The target is the bifunctional inhibitor/plant lipid transfer protein/seed storage helical domain-containing protein from Lactuca.

Target sequence: MNVPYVYGIAMILFGTLLLVKTQGGITSLYCDIEKLIPCLQYGDPAVRPPSRDSECCINIREQEPCLCMFWRDPEFQEEFDTPGALRVARFCRITLPNAAICG

Starting nanobody (VHH), numbered sequentially along the chain: QVQLQESGGGLVQAGGSLRLSCAASGSIADASSMTWYRQAPGKQREWVATMLRSGATGYASSVEGRFTLSRDNAKNTVYLQMNSLKPEDTAVYYCNLNKDGVKYWGQGTQVTVSS

The two are predicted to dock like this:
């Protein structure tokens, strides 16, 4: 079975990676793209950069092991190669996914 | 390539409600994200809310519980329902669409909340 396959729902991998919550609130392997929504605001240079204790930084650090899985999803891949993503990575002290790391 | 037009702004008393619309000239179904920002005079632009293509939403803490995003893909329109409005919500509200790595902006709509 493939590592990115999804429990609780028969999911399809047609060049996209879909994450579906499969266990109630457990496991470091639980990946949730919705946790990264607070980080989208930093794509606007007029917004102050995230502090390390911001919701964005807390959540993206928690989700850091999942970032390659999100990066492989065509819906989200472009968000990881933006000035906003670089800004978040710098201020939250995380490593962004890219082909060298995730490929 | 995509034009956005906000509407629905206006003057409202504190405690009131407004619904903003952001109509797109093209499909919104394949956009990566759709975001509302606001900017008050003399202040930095502030993130308000974002909806991902999946329909998942996020809100700034200052508006959570009071503002609600929704969309109608058939009409290529995103809505921001704003309830329990406060004078500090007074700003120009901008709609933003992120599609194929390109960000599109509307011209903004004024919301004024009087005490």
């Amino acid at each position: 079975m493939n590592v990115p396959y999804v429990y609780g729902i028969a999911m399809i991998l047609f060049g996209t990676l879909l994450l579906v919550k499969t266990q109630g609130g457990i496991t470091s392997l639980y990946c949730d793209i919705e946790k990264l929504i607070p980080c989208l605001q930093y794509g606007d240079p007029a917004v102050r950069p995230p502090s390390r204790d911001s919701e964005c930084c807390i959540n993206i650090r928690e989700q850091e092991p999942c970032l390659c899985m999100f990066w492989r999803d065509p819906e989200f891949q472009e968000e990881f190669d933006t000035p906003g993503a670089l800004r978040v990575a710098r201020f939250c002290r995380i490593t962004l996914p890219n082909a060298a790391i995730c490929g | 390539q995509v034009q956005l037009q906000e509407s629905g702004g206006g003057l409202v008393q504190a405690g009131g409600s407004l619904r903003l619309s952001c109509a797109a000239s093209g499909s919104i179904a394949d956009a990566s994200s759709m975001t509302w920002y606001r900017q008050a005079p003399g202040k930095q632009r502030e993130w308000v809310a974002t909806m991902l293509r999946s329909g998942a939403t996020g809100y700034a803490s200052s508006v959570e519980g009071r503002f609600t995003l929704s969309r109608d893909n058939a009409k290529n329109t995103v809505y921001l329902q704003m309830n329990s409005l406060k004078p500090e919500d007074t700003a120009v509200y901008y709609c933003n669409l992120n599609k194929d790595g390109v960000k599109y902006w509307g011209q903004g709509t004024q919301v004024t909340v009087s005490s």

All structures and changes in binding described here are computed predictions, not measurements.

## Variant 1: S32R+L52Y

The starting nanobody is the first template, meaning the best design so far, on which each variant is built. Its S32 (CDR1) hydrogen-bonds to target E78, and its L52 (CDR2) rests against target I37. With S32R+L52Y, the binder is predicted to bind less avidly. No reliable bound structure emerges, so crowding by the two larger side chains is only a conjecture.

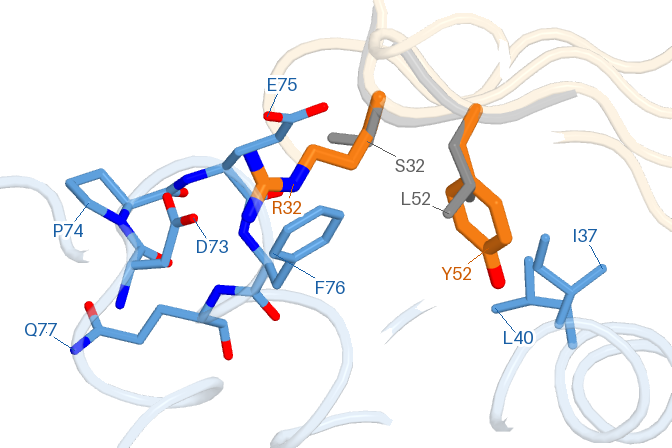
S32R+L52Y overlaid on the template's pose, with old side chains gray, new ones orange, and target residues, including I37, L40 and E75, blue. The close-ups each come from a single predicted structure, whose polar contacts are dashed; the text counts only contacts that most of the models share.

## Variant 2: R53Y+D100F

Binder R53 (CDR2) lies against target E75, while D100 (CDR3) grazes target E78. Taken together, R53Y+D100F appears to disfavor binding in the model. The variant's placement is uncertain, but removing a positive charge beside a glutamate is a plausible cost.

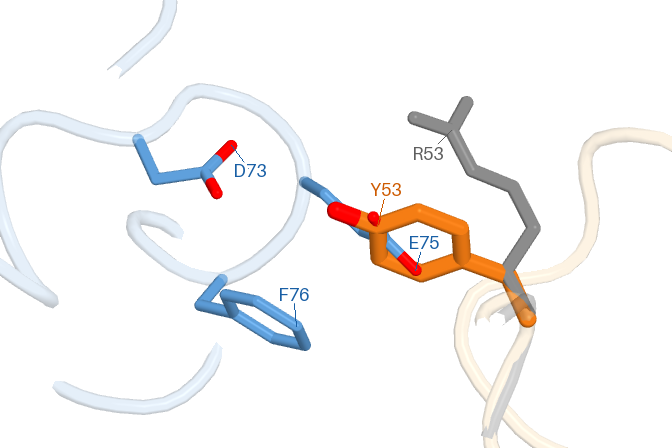
R53Y overlaid on the template's pose, near target D73, E75 and F76.

## Variant 3: L52Y+R53P

These neighboring binder residues contact target I37 and E75, respectively. The predicted effect of L52Y+R53P, judged against the template, is a reduction in binding. The new contacts cannot be assigned, though proline both removes the charge and restricts the backbone, which might distort CDR2.

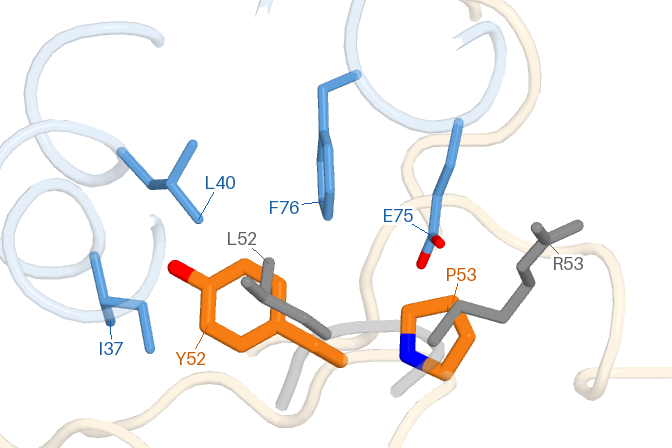
L52Y+R53P superimposed on the template, with target I37, L40, E75 and F76.

## Variant 4: T50K+D100E

Binder T50 (CDR2) sits against target L40, and D100 lightly contacts target E78. Carrying T50K+D100E, the binder is expected to bind worse than the template. Its pose is unresolved, but a long, charged lysine may suit the nonpolar surface around target L40 poorly.

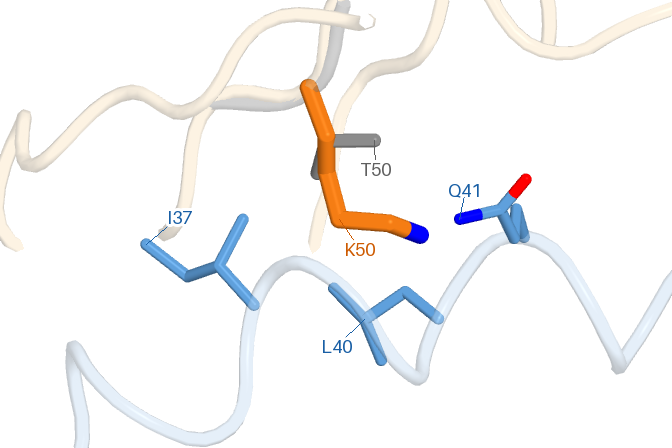
T50K overlaid on the template's pose, beside target I37, L40 and Q41.

## Variant 5: L52E+D100G

Glutamate replaces the binder leucine that meets target I37, and glycine replaces the aspartate near target E78. In the prediction, L52E+D100G likely makes the nanobody a looser binder than the template. No dependable complex is obtained. One possible penalty is a carboxylate giving up water to face a hydrocarbon side chain.

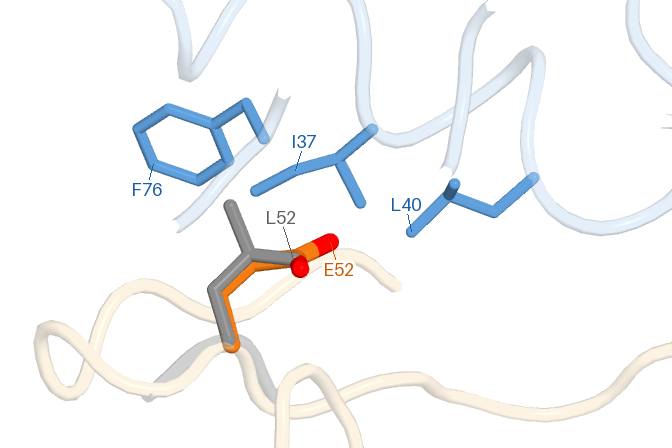
L52E superimposed on the template, with target I37, L40 and F76.

## Variant 6: S54T+N98Y

Binder S54 (CDR2) makes a backbone hydrogen bond with target E75, and N98 (CDR3) hydrogen-bonds to target E79. Compared with the template, S54T+N98Y is predicted to reduce affinity. The bound geometry is uncertain, although a bulky tyrosine would probably struggle to reproduce asparagine's short polar contact.

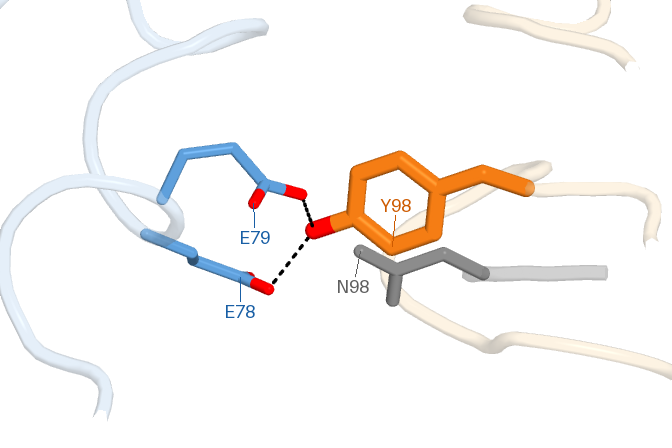
N98Y with target E78 and E79.

## Variant 7: R53S+G101P

Binder R53 leans on target E75, while G101 (CDR3) just reaches target E78. With R53S+G101P, the modelled binder may well bind less avidly. Without a trustworthy pose, the lost charge and a stiffened CDR3 both remain possible explanations.

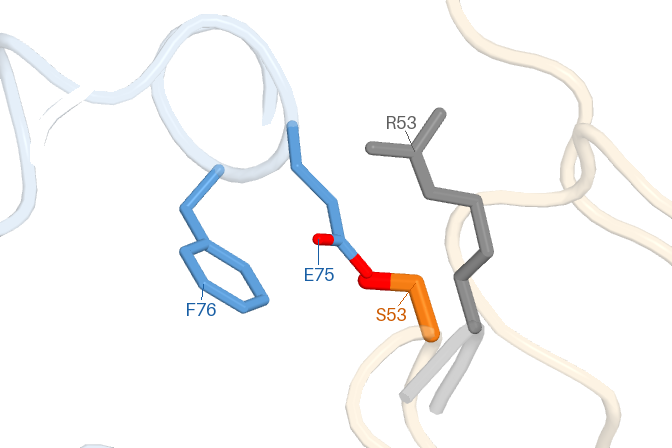
R53S overlaid on the template's pose, near target E75 and F76.

## Variant 8: T50I+R53S

The same arginine substitution is paired with isoleucine in place of binder T50, which contacts target L40. As a pair, T50I+R53S appears to disfavor predicted binding. No clear arrangement is found. Isoleucine could be too large here, or the loss of arginine could mask any benefit it brings.

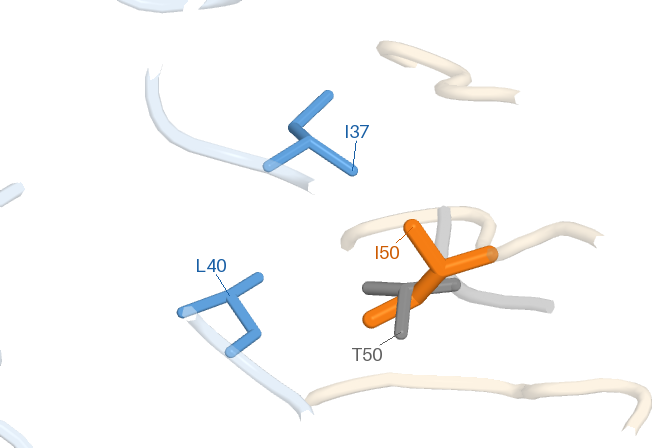
T50I with target I37 and L40.

## Variant 9: S32K+D100L

Both binder residues face target E78, S32 through a hydrogen bond and D100 through a marginal contact. The computed effect of S32K+D100L on binding is an improvement, and this variant becomes the template.

K32 forms salt bridges with target E78 and E79, whereas L100 has no persistent partner. Adding a positive charge and removing a negative one beside these glutamates plausibly outweighs the contacts lost by binder T50, S54 and N98 with target L40, E75 and E79, respectively.

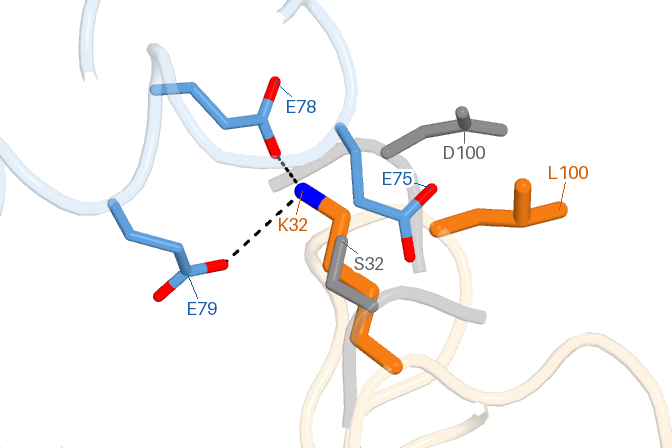
S32K+D100L with target E75, E78 and E79.

## Variant 10: L52I+Y59N

Within CDR2, L52 contacts target I37, and Y59 has no lasting contact with the target. L52I+Y59N likely makes the nanobody a much tighter binder in the model, and both substitutions are carried forward.

I52 still meets target I37, N59 brushes target E55, and framework Y37 gains a hydrogen bond to the backbone of target Q41. The binder may seat better, but these modest changes do not fully explain so large a gain.

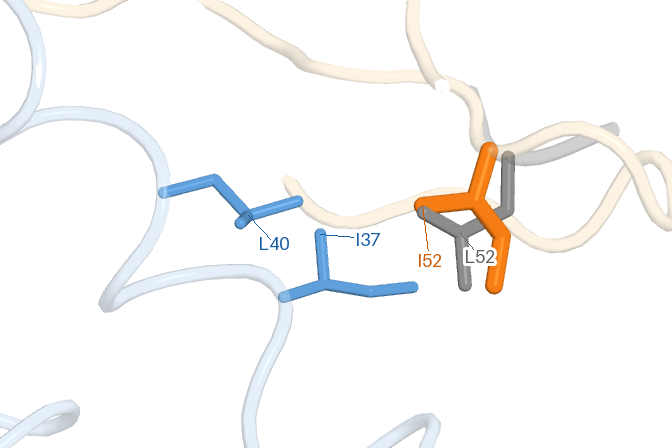
L52I with target I37 and L40.

## Variant 11: T57S+N98V

In this template, T57 (CDR2) and N98 only skim target I37 and E79, respectively. T57S+N98V is predicted to reduce affinity sharply. S57 keeps its faint contact, but V98 has no stable partner, and binder R53 no longer rests on target E75. Valine's side chain cannot hydrogen-bond, which may matter beside this acidic surface.

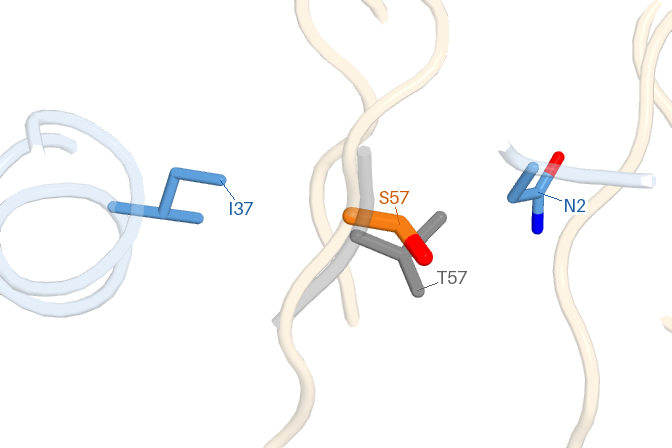
T57S with target N2 and I37.

## Variant 12: A31V+T50S

Binder A31 (CDR1) makes no sustained contact, and T50 now lies against target I37. Carrying A31V+T50S, the binder is predicted to bind better than the template, and so replaces it. V31 also lacks a steady partner, while S50 settles against target L40. The smaller serine may fit more easily, although an indirect contribution from V31 cannot be excluded.

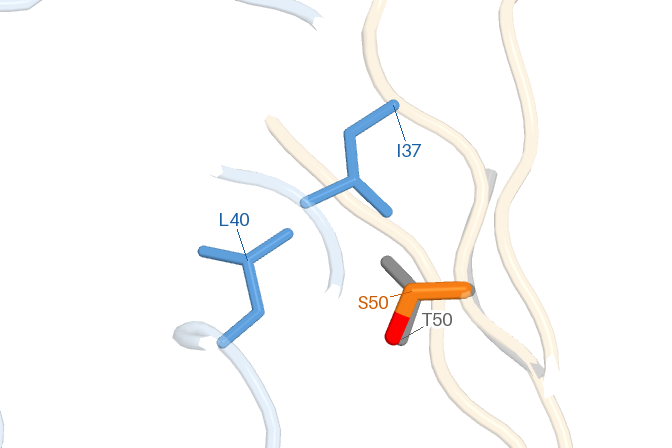
T50S with target I37 and L40.

## Variant 13: G58N+K103G

Binder G58 (CDR2) grazes target I37, and K103 (CDR3) grazes target G43. With G58N+K103G, the binder is expected to bind far less avidly. N58 presses against target I37 and P38, while G103 has no lasting contact, so the contacts alone do not explain the loss. Removing one glycine and introducing another may disturb the conformations of both loops.

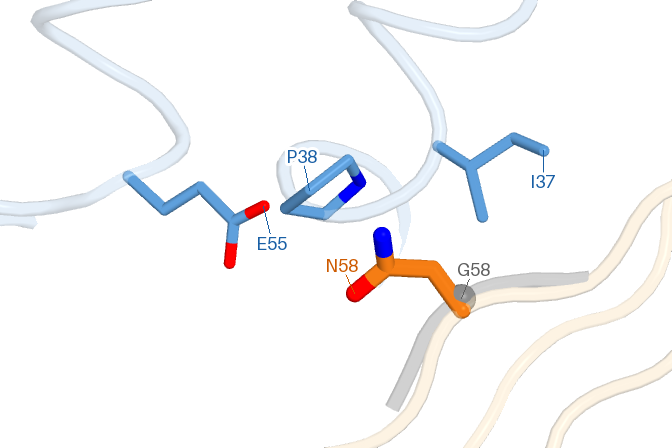
G58N with target I37, P38 and E55.

## Variant 14: I52D+A56F

In CDR2, I52 contacts target I37 and A56 contacts target E34. Taken together, I52D+A56F appears to strongly disfavor modelled binding. No credible pose results. As with L52E, an acid would face a nonpolar patch, and phenylalanine may also overfill the space that alanine occupies.

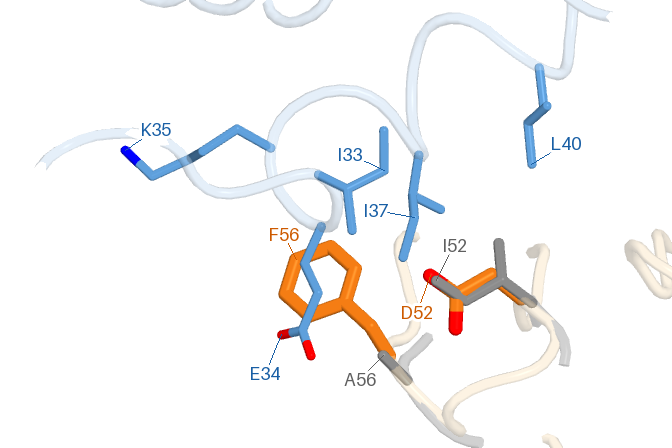
I52D+A56F superimposed on the template, with target I33, E34, I37 and L40.

## Variant 15: K32R+A56V

Binder K32 now hydrogen-bonds to the backbone of target E75 and forms a salt bridge with target E79, while A56 adjoins target E34. The predicted effect of K32R+A56V, judged against the template, is a large reduction in binding.

R32 forms salt bridges with target E78 and E79, and V56 touches target E34 and I37. These apparently favorable contacts leave the result unexplained, though either larger side chain might strain the fit.

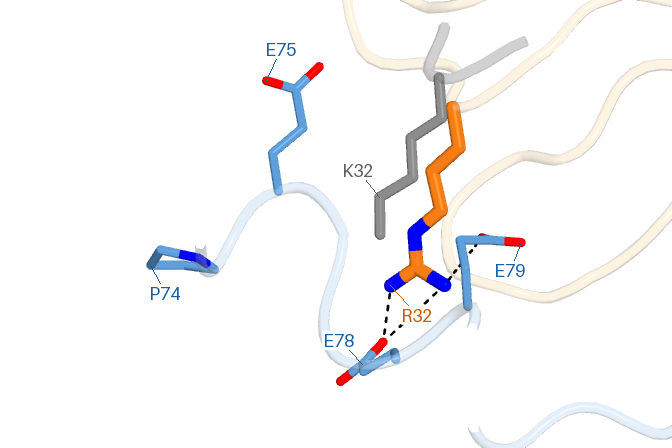
K32R with target P74, E75, E78 and E79.

## Variant 16: S33R+S50P

Both binder serines meet target L40, S33 (CDR1) faintly and S50 more closely. By prediction, S33R+S50P likely makes the nanobody a much looser binder than the template. Its placement is unreliable. Arginine might crowd target L40, and proline might disrupt the strand leading into the CDR2 loop.

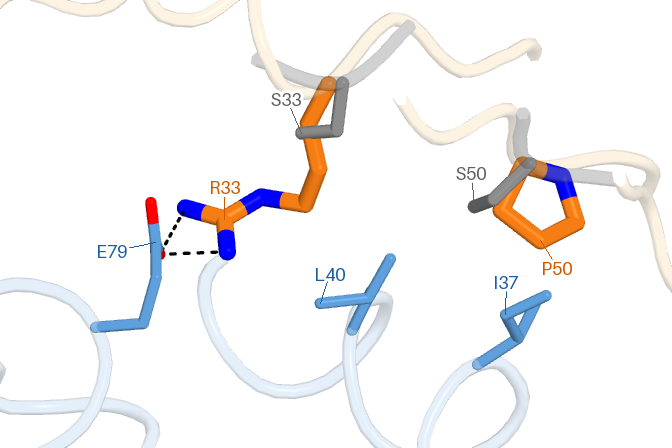
S33R+S50P with target I37, L40 and E79.

## Variant 17: S54D+N98S

In the current template, S54 just reaches target E34, and N98 again hydrogen-bonds to target E79. S54D+N98S is predicted to reduce affinity greatly.

S98 keeps the hydrogen bond, D54 has no stable contact, and binder S33 closes against target L40. However, binder K32 loses its salt bridge with target E79, and framework R45 loses its contact with target A46. An added negative charge near an acidic surface may unsettle the interface, as may the shorter side chain at position 98.

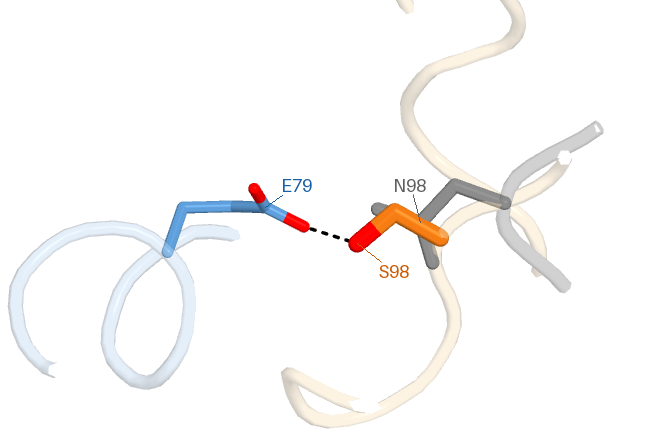
N98S with target E79.

## Variant 18: K32S+L100E

Binder K32 engages the backbone of target E75 and the charge of target E79, while L100 has no regular partner. With K32S+L100E, the binder is predicted to bind less avidly, so the template stands.

S32 hydrogen-bonds to target E78 and E79, E100 makes a backbone hydrogen bond with target E78, and binder S33 and Y37 also gain hydrogen bonds. Meanwhile, binder R53 loses its salt bridge with target E75, and Q44 its hydrogen bond with target R48. The new bonds seemingly cannot offset a poorer match of charges.

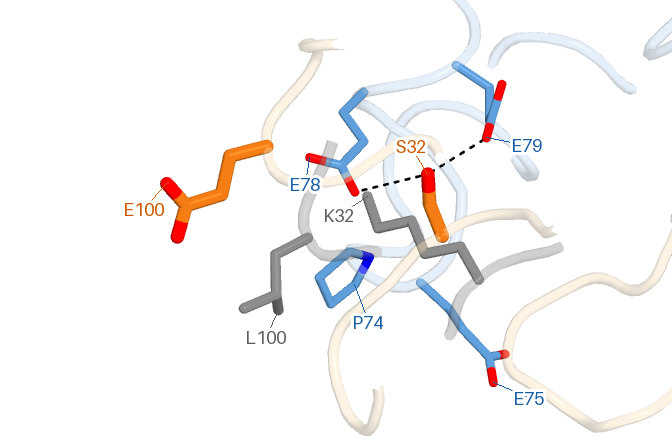
K32S+L100E with target P74, E75, E78 and E79.

## The resulting design

The best design overall is variant 12, which carries A31V+S32K+T50S+L52I+Y59N+D100L and is predicted to bind far better than the starting nanobody, with a confidently modelled interface.

Its sequence: QVQLQESGGGLVQAGGSLRLSCAASGSIADVKSMTWYRQAPGKQREWVASMIRSGATGNASSVEGRFTLSRDNAKNTVYLQMNSLKPEDTAVYYCNLNKLGVKYWGQGTQVTVSS

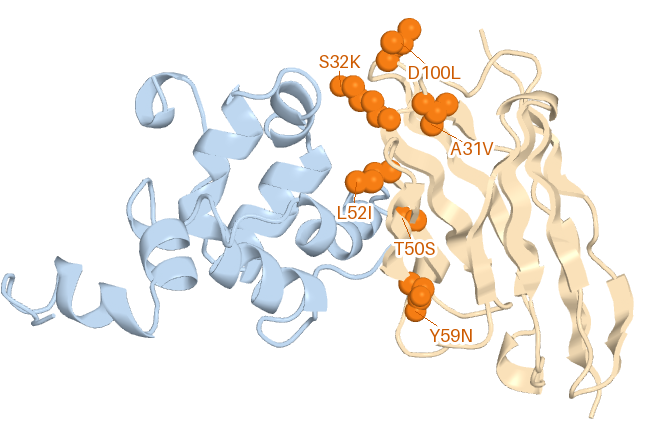
The whole final complex, with the target pale blue, the binder pale orange, and side chains that differ from the start shown as orange spheres.

Because the substitutions come in pairs, preferences at single positions remain inferences. Opposite the target's acidic E75, E78 and E79, the predictions favor a binder with lysine at 32, arginine at 53, asparagine at 98 and an uncharged leucine at 100. Opposite the target's nonpolar I37 and L40, they favor isoleucine at 52 and a small serine at 50, with alanine at 56 beside target E34. The binder's framework, never varied, supplies the rest: aromatic Y37, W47 and W105 cover target P38, Q41, D44 and V47, while R45 pairs with target D44 and Q44 hydrogen-bonds to target R48.

The predictions disfavor designs that remove binder R53 or N98, put acids at 52 or 54, enlarge the side chains at 50 or 56, or introduce proline at 50, 53 or 101. The same holds for tyrosine at 52 and arginine at 32, suggesting that this target needs side chains of suitable size and shape as well as complementary charge.